The target is the ubiquitin-like BIL-type domain of BilA, a bacterial ISG15-like protein from Collimonas sp.

Target sequence: IRATVHYLDKTETRDFAPGARIRAVKAHAVDVFHIPPKDAGEHVLQLCNSLERPASDTPLHTLADHNTCAVCFDLVPEKRIEG

Starting minibinder: GSLLDQFIELLEEARNLITSEEQREEVEEMLNIARDSKSRGHDEYAKSIKITFKDFFEELGKTHPKIFEAYMALLNQ

Predicted complex (target, then binder):
Amino acid sequence: IRATVHYLDKTETRDFAPGARIRAVKAHAVDVFHIPPKDAGEHVLQLCNSLERPASDTPLHTLADHNTCAVCFDLVPEKRIEG
Amino acid sequence: GSLLDQFIELLEEARNLITSEEQREEVEEMLNIARDSKSRGHDEYAKSIKITFKDFFEELGKTHPKIFEAYMALLNQ
Repeated sequence: IRATVHYLDKTETRDFAPGARIRAVKAHAVDVFHIPPKDAGEHVLQLCNSLERPASDTPLHTLADHNTCAVCFDLVPEKRIEG
Repeated sequence: GSLLDQFIELLEEARNLITSEEQREEVEEMLNIARDSKSRGHDEYAKSIKITFKDFFEELGKTHPKIFEAYMALLNQ
């Protein structure tokens, strides 16, 4: 499954096993975007062009487009939507 | 670095405790992420990676309490 993550003006794309879960995608993103520990815990993955925030234990294969085997996320602050 | 090495060892221990094929596949991907980060020399972001897997270790800790204790010890370093 090809997962793309957008964070600010940055983009990262990585292939994951179909059984990999959202938390694996987030872990890769916080590493390559150099997100410090304080901020990593305060951010969540949200589906692109959506307000949906699938649970961290959601397998990627349940979210991916069946034709492209791809999924897109925005890495956003958990509280920003509320406030 | 030693922080990522300890976390990789913890993930290897978790893999040995897991009997579910689905959970093993997840842990193998977690190992890939940690090993890739180590190869990039990103030791200062090791805690960011560890924090992201907290809920996985909380769930595994329900049946294997010692692995959650080890995880928390590493996280609090």

All structures and effects on binding described here come from computation, not from experiment.

## Round 1

The binder first takes p.His42Phe/p.Ser48Thr. Its loop residue His42 hydrogen-bonds to target Asp31, while Ser48 in helix 3 touches target Val30 and bonds to the target's Ile35 backbone. Predicted affinity decreases, so the starting sequence remains the working design. Both hydrogen bonds disappear, as does binder Arg40's salt bridge to target Asp31. Losing polar partners for that carboxylate may be the cost, though neither mutation is isolated.

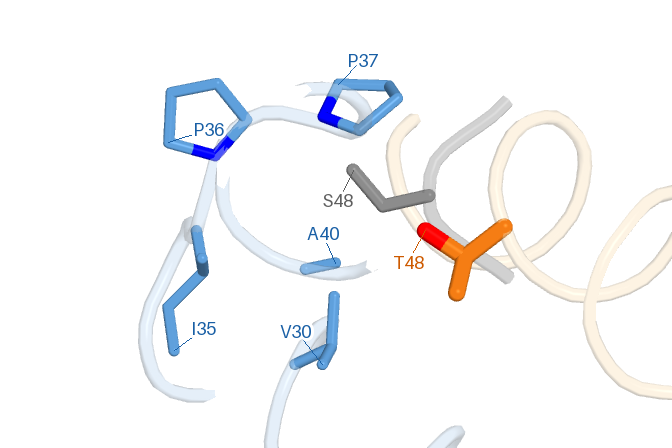
p.Ser48Thr near target Val30 and Ile35, with the old side chain gray, the new one orange and target residues blue. Throughout, dashed lines are the polar contacts of just the one model drawn; some don't hold up in repeat predictions, and the text doesn't count them.

## Round 2

In p.Tyr45Asn/p.Phe53Leu, two helix 3 aromatics shrink. Tyr45 lies against target His34 and Ile35, and Phe53 against target Arg23, Ala24 and Ala27. Predicted binding is greatly improved, and this becomes the working design. Asn45 hydrogen-bonds to target His34 and to both the side chain and backbone of target Asp31, while Leu53 still meets target Arg23 and Ala27. A compact amide plausibly suits this polar patch better than a ring, but the leucine may contribute too.

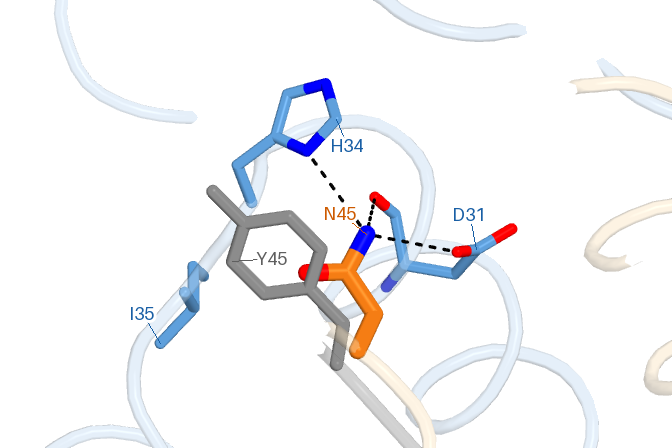
p.Tyr45Asn beside target Asp31, His34 and Ile35.

## Round 3

Binder Glu26 in helix 2 rests on target Arg21 and forms a salt bridge with target Arg23. With p.Glu26Tyr, the design scores far below the working design. No reliable bound arrangement emerges, so contacts cannot explain the result; perhaps the ring is too bulky here.

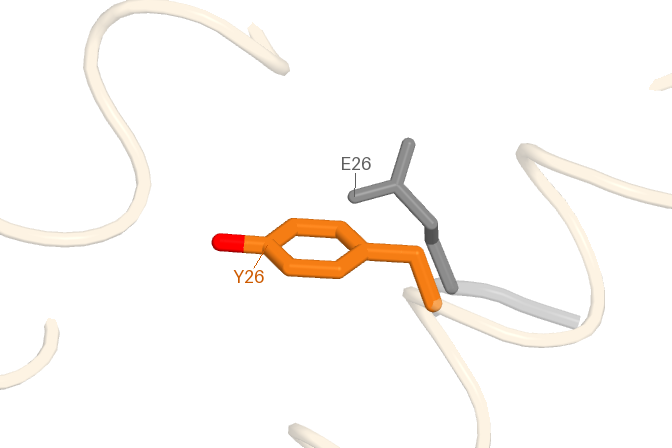
p.Glu26Tyr, with the old binder superimposed on the new pose.

## Round 4

Next, p.Thr52Trp/p.Phe56Tyr alters Thr52, which touches target Lys26 and Ala27, and Phe56, which leans on target Arg23. The variant is a much poorer predicted binder. Both positions keep their partners, and Trp52 adds a hydrogen bond to the target's Arg23 backbone. However, binder Leu53 loses its packing and binder Ser48 leaves target Val30, suggesting that the large indole displaces its neighbors.

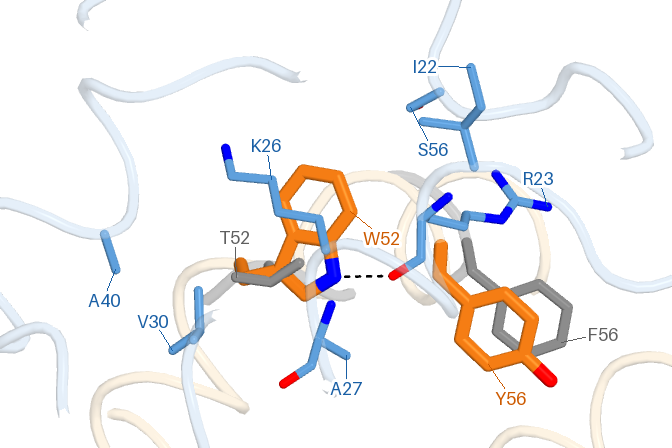
p.Thr52Trp/p.Phe56Tyr near target Arg23, Lys26 and Ala27.

## Round 5

The pair p.Ile33Asp/p.Arg40Asn replaces Ile33, seated on target Ala24, Ala27 and His28, and Arg40, which now only grazes the area around target Asp31. Predicted affinity decreases sharply. Asp33 pairs with target Arg14 but leaves both alanines, and Asn40 makes no lasting contact. Binder Asp36 loses target Arg14, and binder His42 loses target Asp31. Placing a charge over the nonpolar alanine patch is the likely problem.

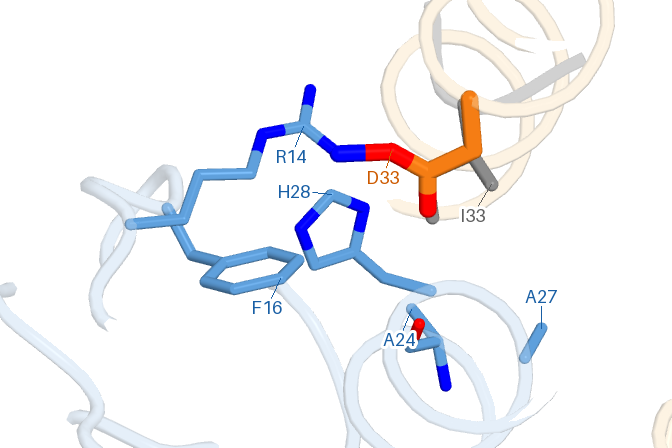
p.Ile33Asp among target Arg14, Ala24, Ala27 and His28.

## Round 6

With p.Thr52Val, a methyl replaces the hydroxyl of the threonine facing target Lys26 and Ala27. Predicted binding is essentially unchanged, and the threonine stays. Val52 keeps those contacts and also reaches target Val30 and Ala40. The hydroxyl appears dispensable, yet the extra packing brings no clear benefit.

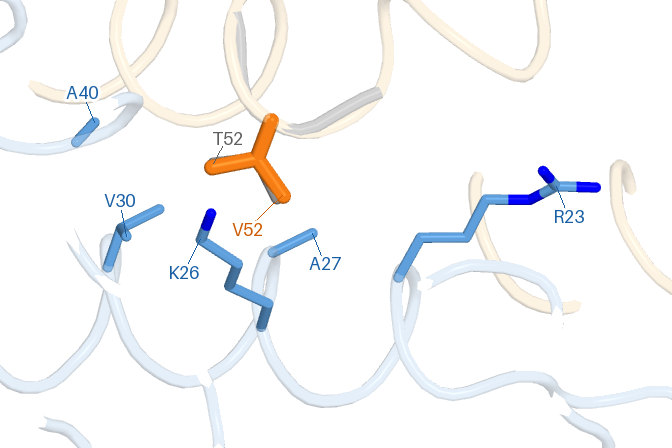
p.Thr52Val with target Lys26, Ala27, Val30 and Ala40.

## Round 7

Binder Glu29 pairs with target Arg14 and lies on target Phe16 and Ala20, while binder Phe56 covers target Arg23. The p.Glu29Ile/p.Phe56Trp variant scores about level with the working design and is not kept. Ile29 touches only target Ala20, and Trp56 stays on target Arg23. Target Arg14 loses its salt bridges to binder positions 29 and 36, but a new hydrogen bond from binder Asn32 may partly compensate.

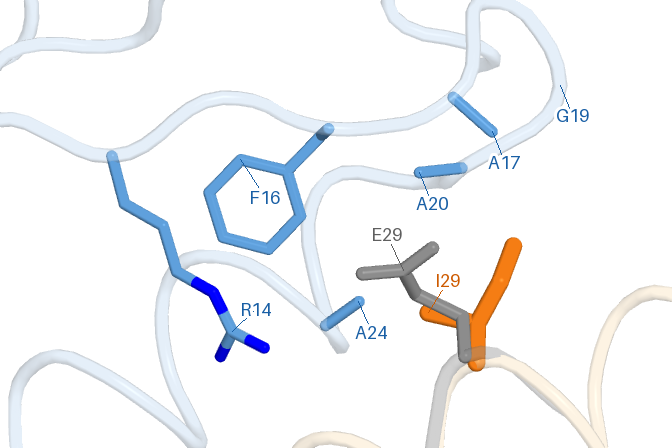
p.Glu29Ile near target Arg14, Phe16 and Ala20.

## Round 8

Two charges arrive with p.Ser37Lys/p.Phe56Asp, where Ser37 hydrogen-bonds to target Asp31 and Phe56 contacts target Arg23. This is expected to be a far weaker binder. Its placement is too uncertain to read contacts from. Although each charge looks complementary to its target neighbor, lysine may be too long for the space, or aspartate may sacrifice useful packing.

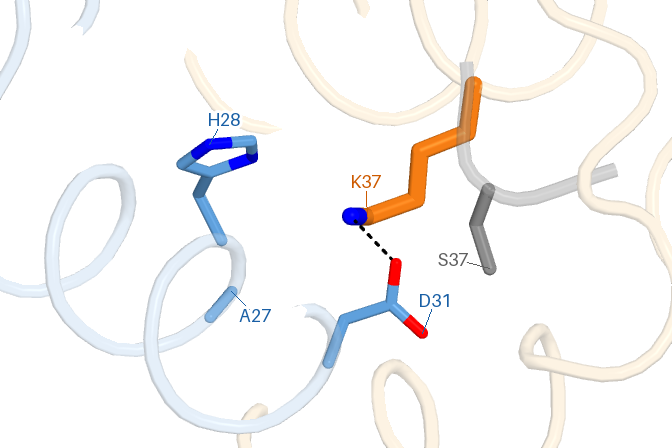
p.Ser37Lys with target Ala27, His28 and Asp31.

## Round 9

The mutations p.Asn32Gln/p.Phe56Lys lengthen Asn32, which brushes target Arg14, and remove the ring lying on target Arg23. Predicted affinity holds about steady, and neither is adopted. Gln32 remains marginal, while Lys56 lies along target Arg23 despite their like charges. Position 56 may mainly need enough hydrocarbon to rest against that arginine.

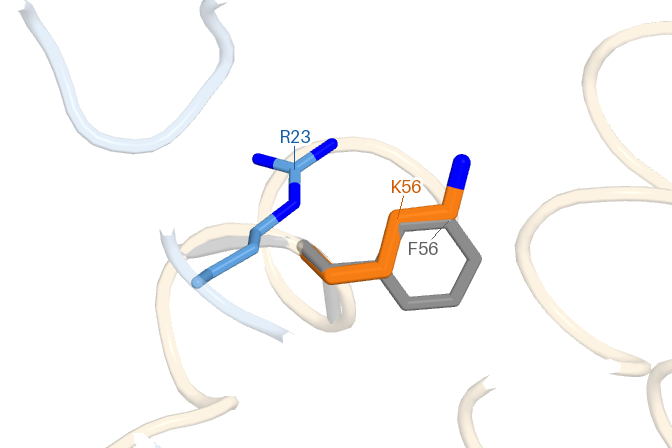
p.Phe56Lys beside target Arg23.

## Round 10

In p.Asp36Glu/p.Leu53Val, the acid paired with target Arg14 grows, and the leucine on target Arg23 and Ala27 shortens. Predicted binding barely changes, leaving the working design in place. Glu36 preserves the salt bridge, whereas Val53 only skims its partners, so close packing at position 53 seems inessential.

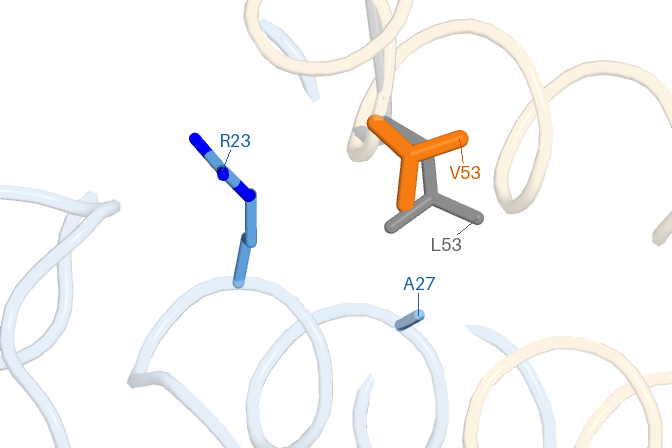
p.Leu53Val opposite target Arg23 and Ala27.

## Round 11

Two serines change in p.Ser39Ala/p.Ser48Thr: Ser39 has no stable target partner, and Ser48 meets target Val30 and the target's Ile35 backbone. The result is a comparable predicted binder and is set aside. Ala39 stays out of contact, while Thr48 keeps the backbone hydrogen bond and adds target Pro37. This tolerance points toward p.His42Phe as the liability in round 1.

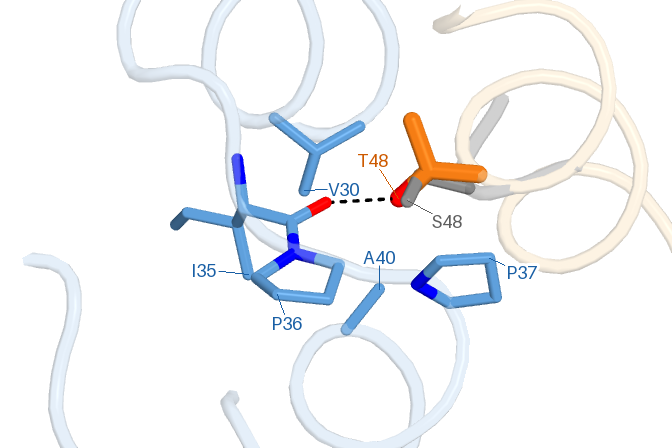
p.Ser48Thr with target Val30, Ile35 and Pro37.

## Round 12

Here p.Ser48Thr/p.Thr52Ala repeats the change beside target Val30 and Ile35 and trims the threonine on target Lys26 and Ala27. Predicted affinity is about the same, so neither carries forward. Both positions retain their partners, although binder Asp36 loses its salt bridge. Alanine is apparently large enough for position 52.

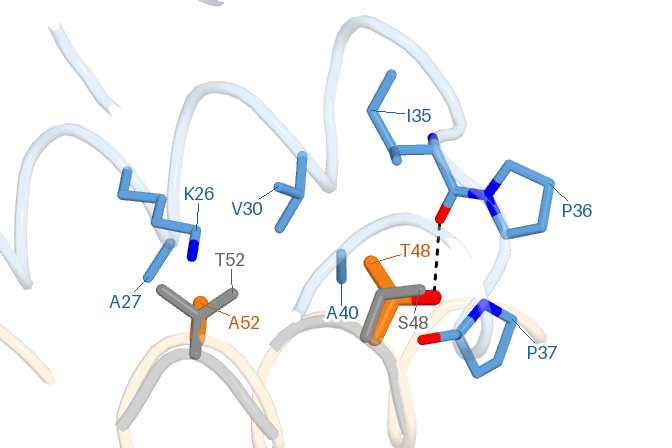
p.Ser48Thr/p.Thr52Ala near target Lys26, Ala27, Val30 and Ile35.

## Round 13

The combination p.Glu29Leu/p.Asn45Arg replaces the acid paired with target Arg14 and the amide bonded to target Asp31 and His34. Predicted binding is greatly reduced. Leu29 lies on target Phe16, Ala20 and Ala24 without the salt bridge, and Arg45 engages only target His34. Binder contacts with target Arg21 also fall away. Since round 7 tolerates a nonpolar residue at position 29, losing the bonds to target Asp31 is the likelier cause.

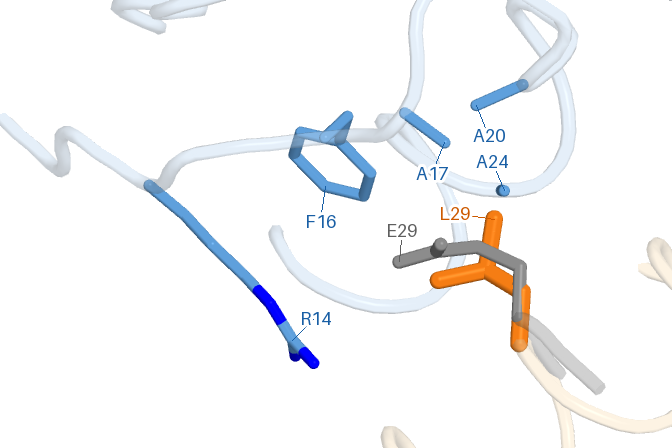
p.Glu29Leu among target Arg14, Phe16, Ala20 and Ala24.

## Round 14

With p.Glu26Leu, the glutamate contacting target Arg21 and Arg23 turns nonpolar. The variant scores on a par with the working design, which keeps its glutamate. Leu26 still rests on target Arg21, although binder positions 26 and 29 both lose their salt bridges. Tyrosine's penalty in round 3 therefore probably reflects shape more than lost charge.

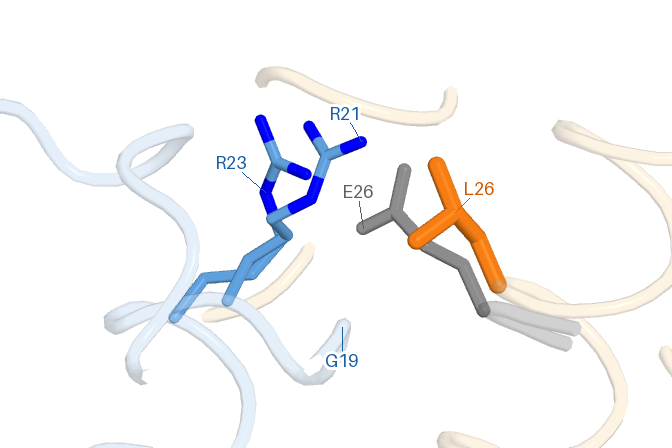
p.Glu26Leu near target Gly19, Arg21 and Arg23.

## Round 15

Two helix 2 residues shrink in p.Asn32Ser/p.Ser37Ala. Asn32 scarcely reaches target Arg14, and Ser37 hydrogen-bonds to target Asp31. Predicted affinity increases slightly, and both mutations enter the working design. Ser32 hydrogen-bonds to target Arg14, Ala37 merely grazes target Asp31, and binder Glu29 regains a bond to the target's Ala17 backbone. These gains may outweigh the lost bond, though the two mutations cannot be separated.

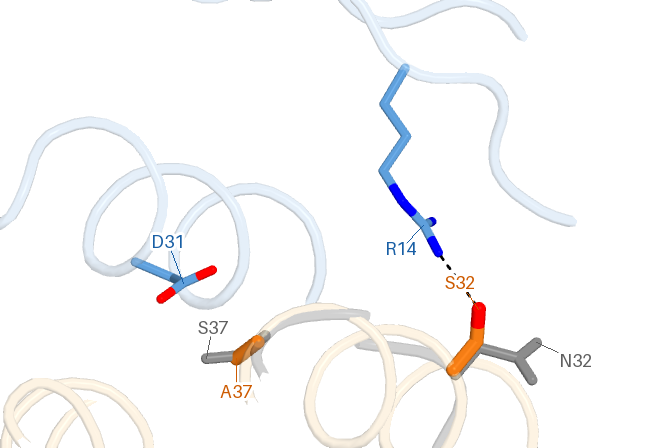
p.Asn32Ser/p.Ser37Ala with target Arg14 and Asp31.

## Round 16

Next, p.Glu26Asp/p.Glu29Trp changes Glu26, now paired with target Arg21 and Arg23, and Glu29, which contacts target Arg14, Phe16, Ala17 and Ala20. A much weaker binder is expected. The model finds no dependable pose, leaving the cause open: the shorter acid, the bulky indole or both could be responsible.

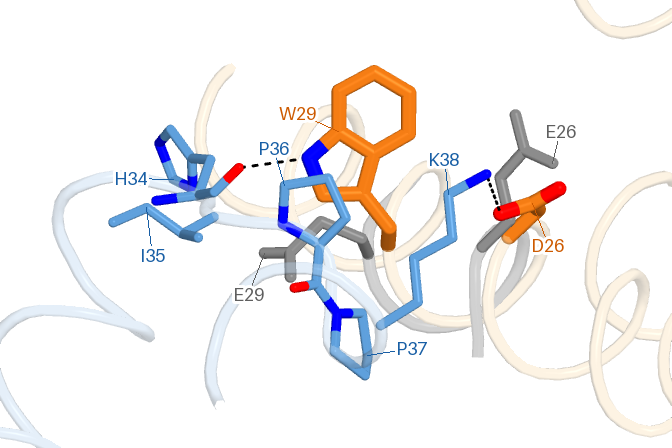
p.Glu26Asp/p.Glu29Trp near target His34 to Lys38, with the old binder superimposed on the new pose.

## Round 17

Binder Ile51 sits against target Pro37, and p.Ile51Ala cuts it back to a methyl. The variant scores below the working design and is dropped. Ala51 makes no persistent contact, and binder Glu59 loses a salt bridge to target Arg23. Isoleucine's reach probably matters for covering the proline ring.

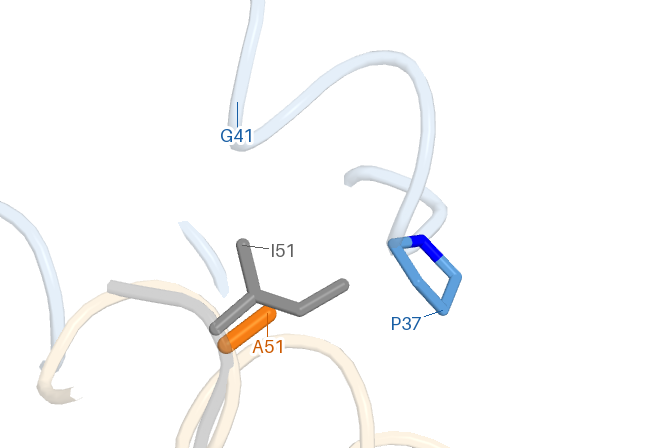
p.Ile51Ala near target Pro37 and Gly41.

## Round 18

Binder Lys47 also touches target Pro37, and p.Lys47Val makes it short and branched. This is a slightly better predicted binder and becomes the working design. Val47 touches the same proline, so contacts do not explain the gain; a less flexible, nonpolar side chain may simply suit that ring.

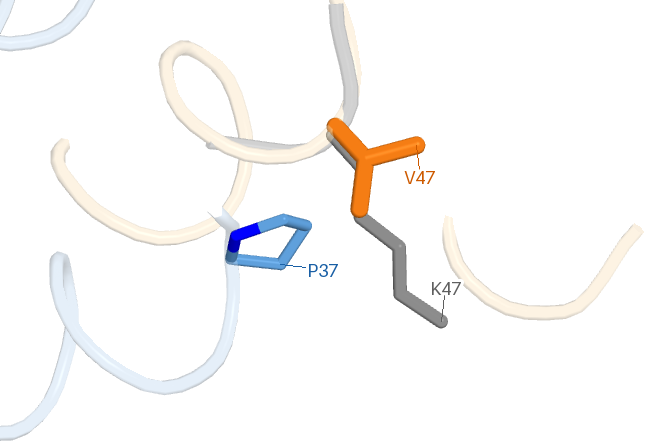
p.Lys47Val beside target Pro37.

## What the predictions favor

The best design carries p.Asn32Ser/p.Ser37Ala/p.Tyr45Asn/p.Lys47Val/p.Phe53Leu. It is a far better predicted binder than the start, with a confidently modelled interface.

Final sequence: GSLLDQFIELLEEARNLITSEEQREEVEEMLSIARDAKSRGHDENAVSIKITLKDFFEELGKTHPKIFEAYMALLNQ

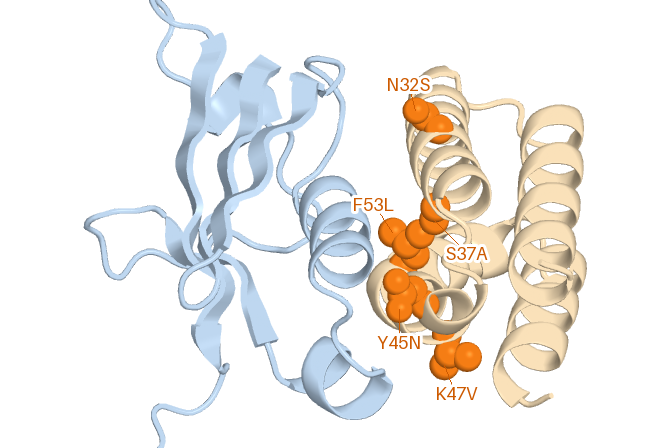
The final complex, with the target pale blue, the binder pale orange and mutated side chains as orange spheres.

The predictions favor hydrogen-bonding partners for the target's Asp31 and His34 patch, supplied by binder Asn45 and His42. The largest gain comes with Asn45 and Leu53 together. Nonpolar side chains are preferred at binder Ile33, over target Ala24 and Ala27, and at binder Ile51 and, more modestly, Val47, against target Pro37.

Around the edges, binder Glu29, Ser32 and Asp36 engage target Arg14, while binder Glu26, Asp55 and Glu59 pair with target Arg23. The salt bridges from positions 26, 29 and 36 appear expendable. Binder position 52 accepts threonine, valine or alanine, and position 56 accepts phenylalanine, tryptophan or lysine.

The predictions argue directly against tyrosine at binder position 26 and alanine at 51. Judging only from paired mutations, they also discourage tryptophan at 29 or 52, aspartate at 26, 33 or 56, lysine at 37, phenylalanine at 42 and arginine at 45. Overall, they favor compact side chains that preserve the existing fit over added bulk or a new charge that merely looks complementary.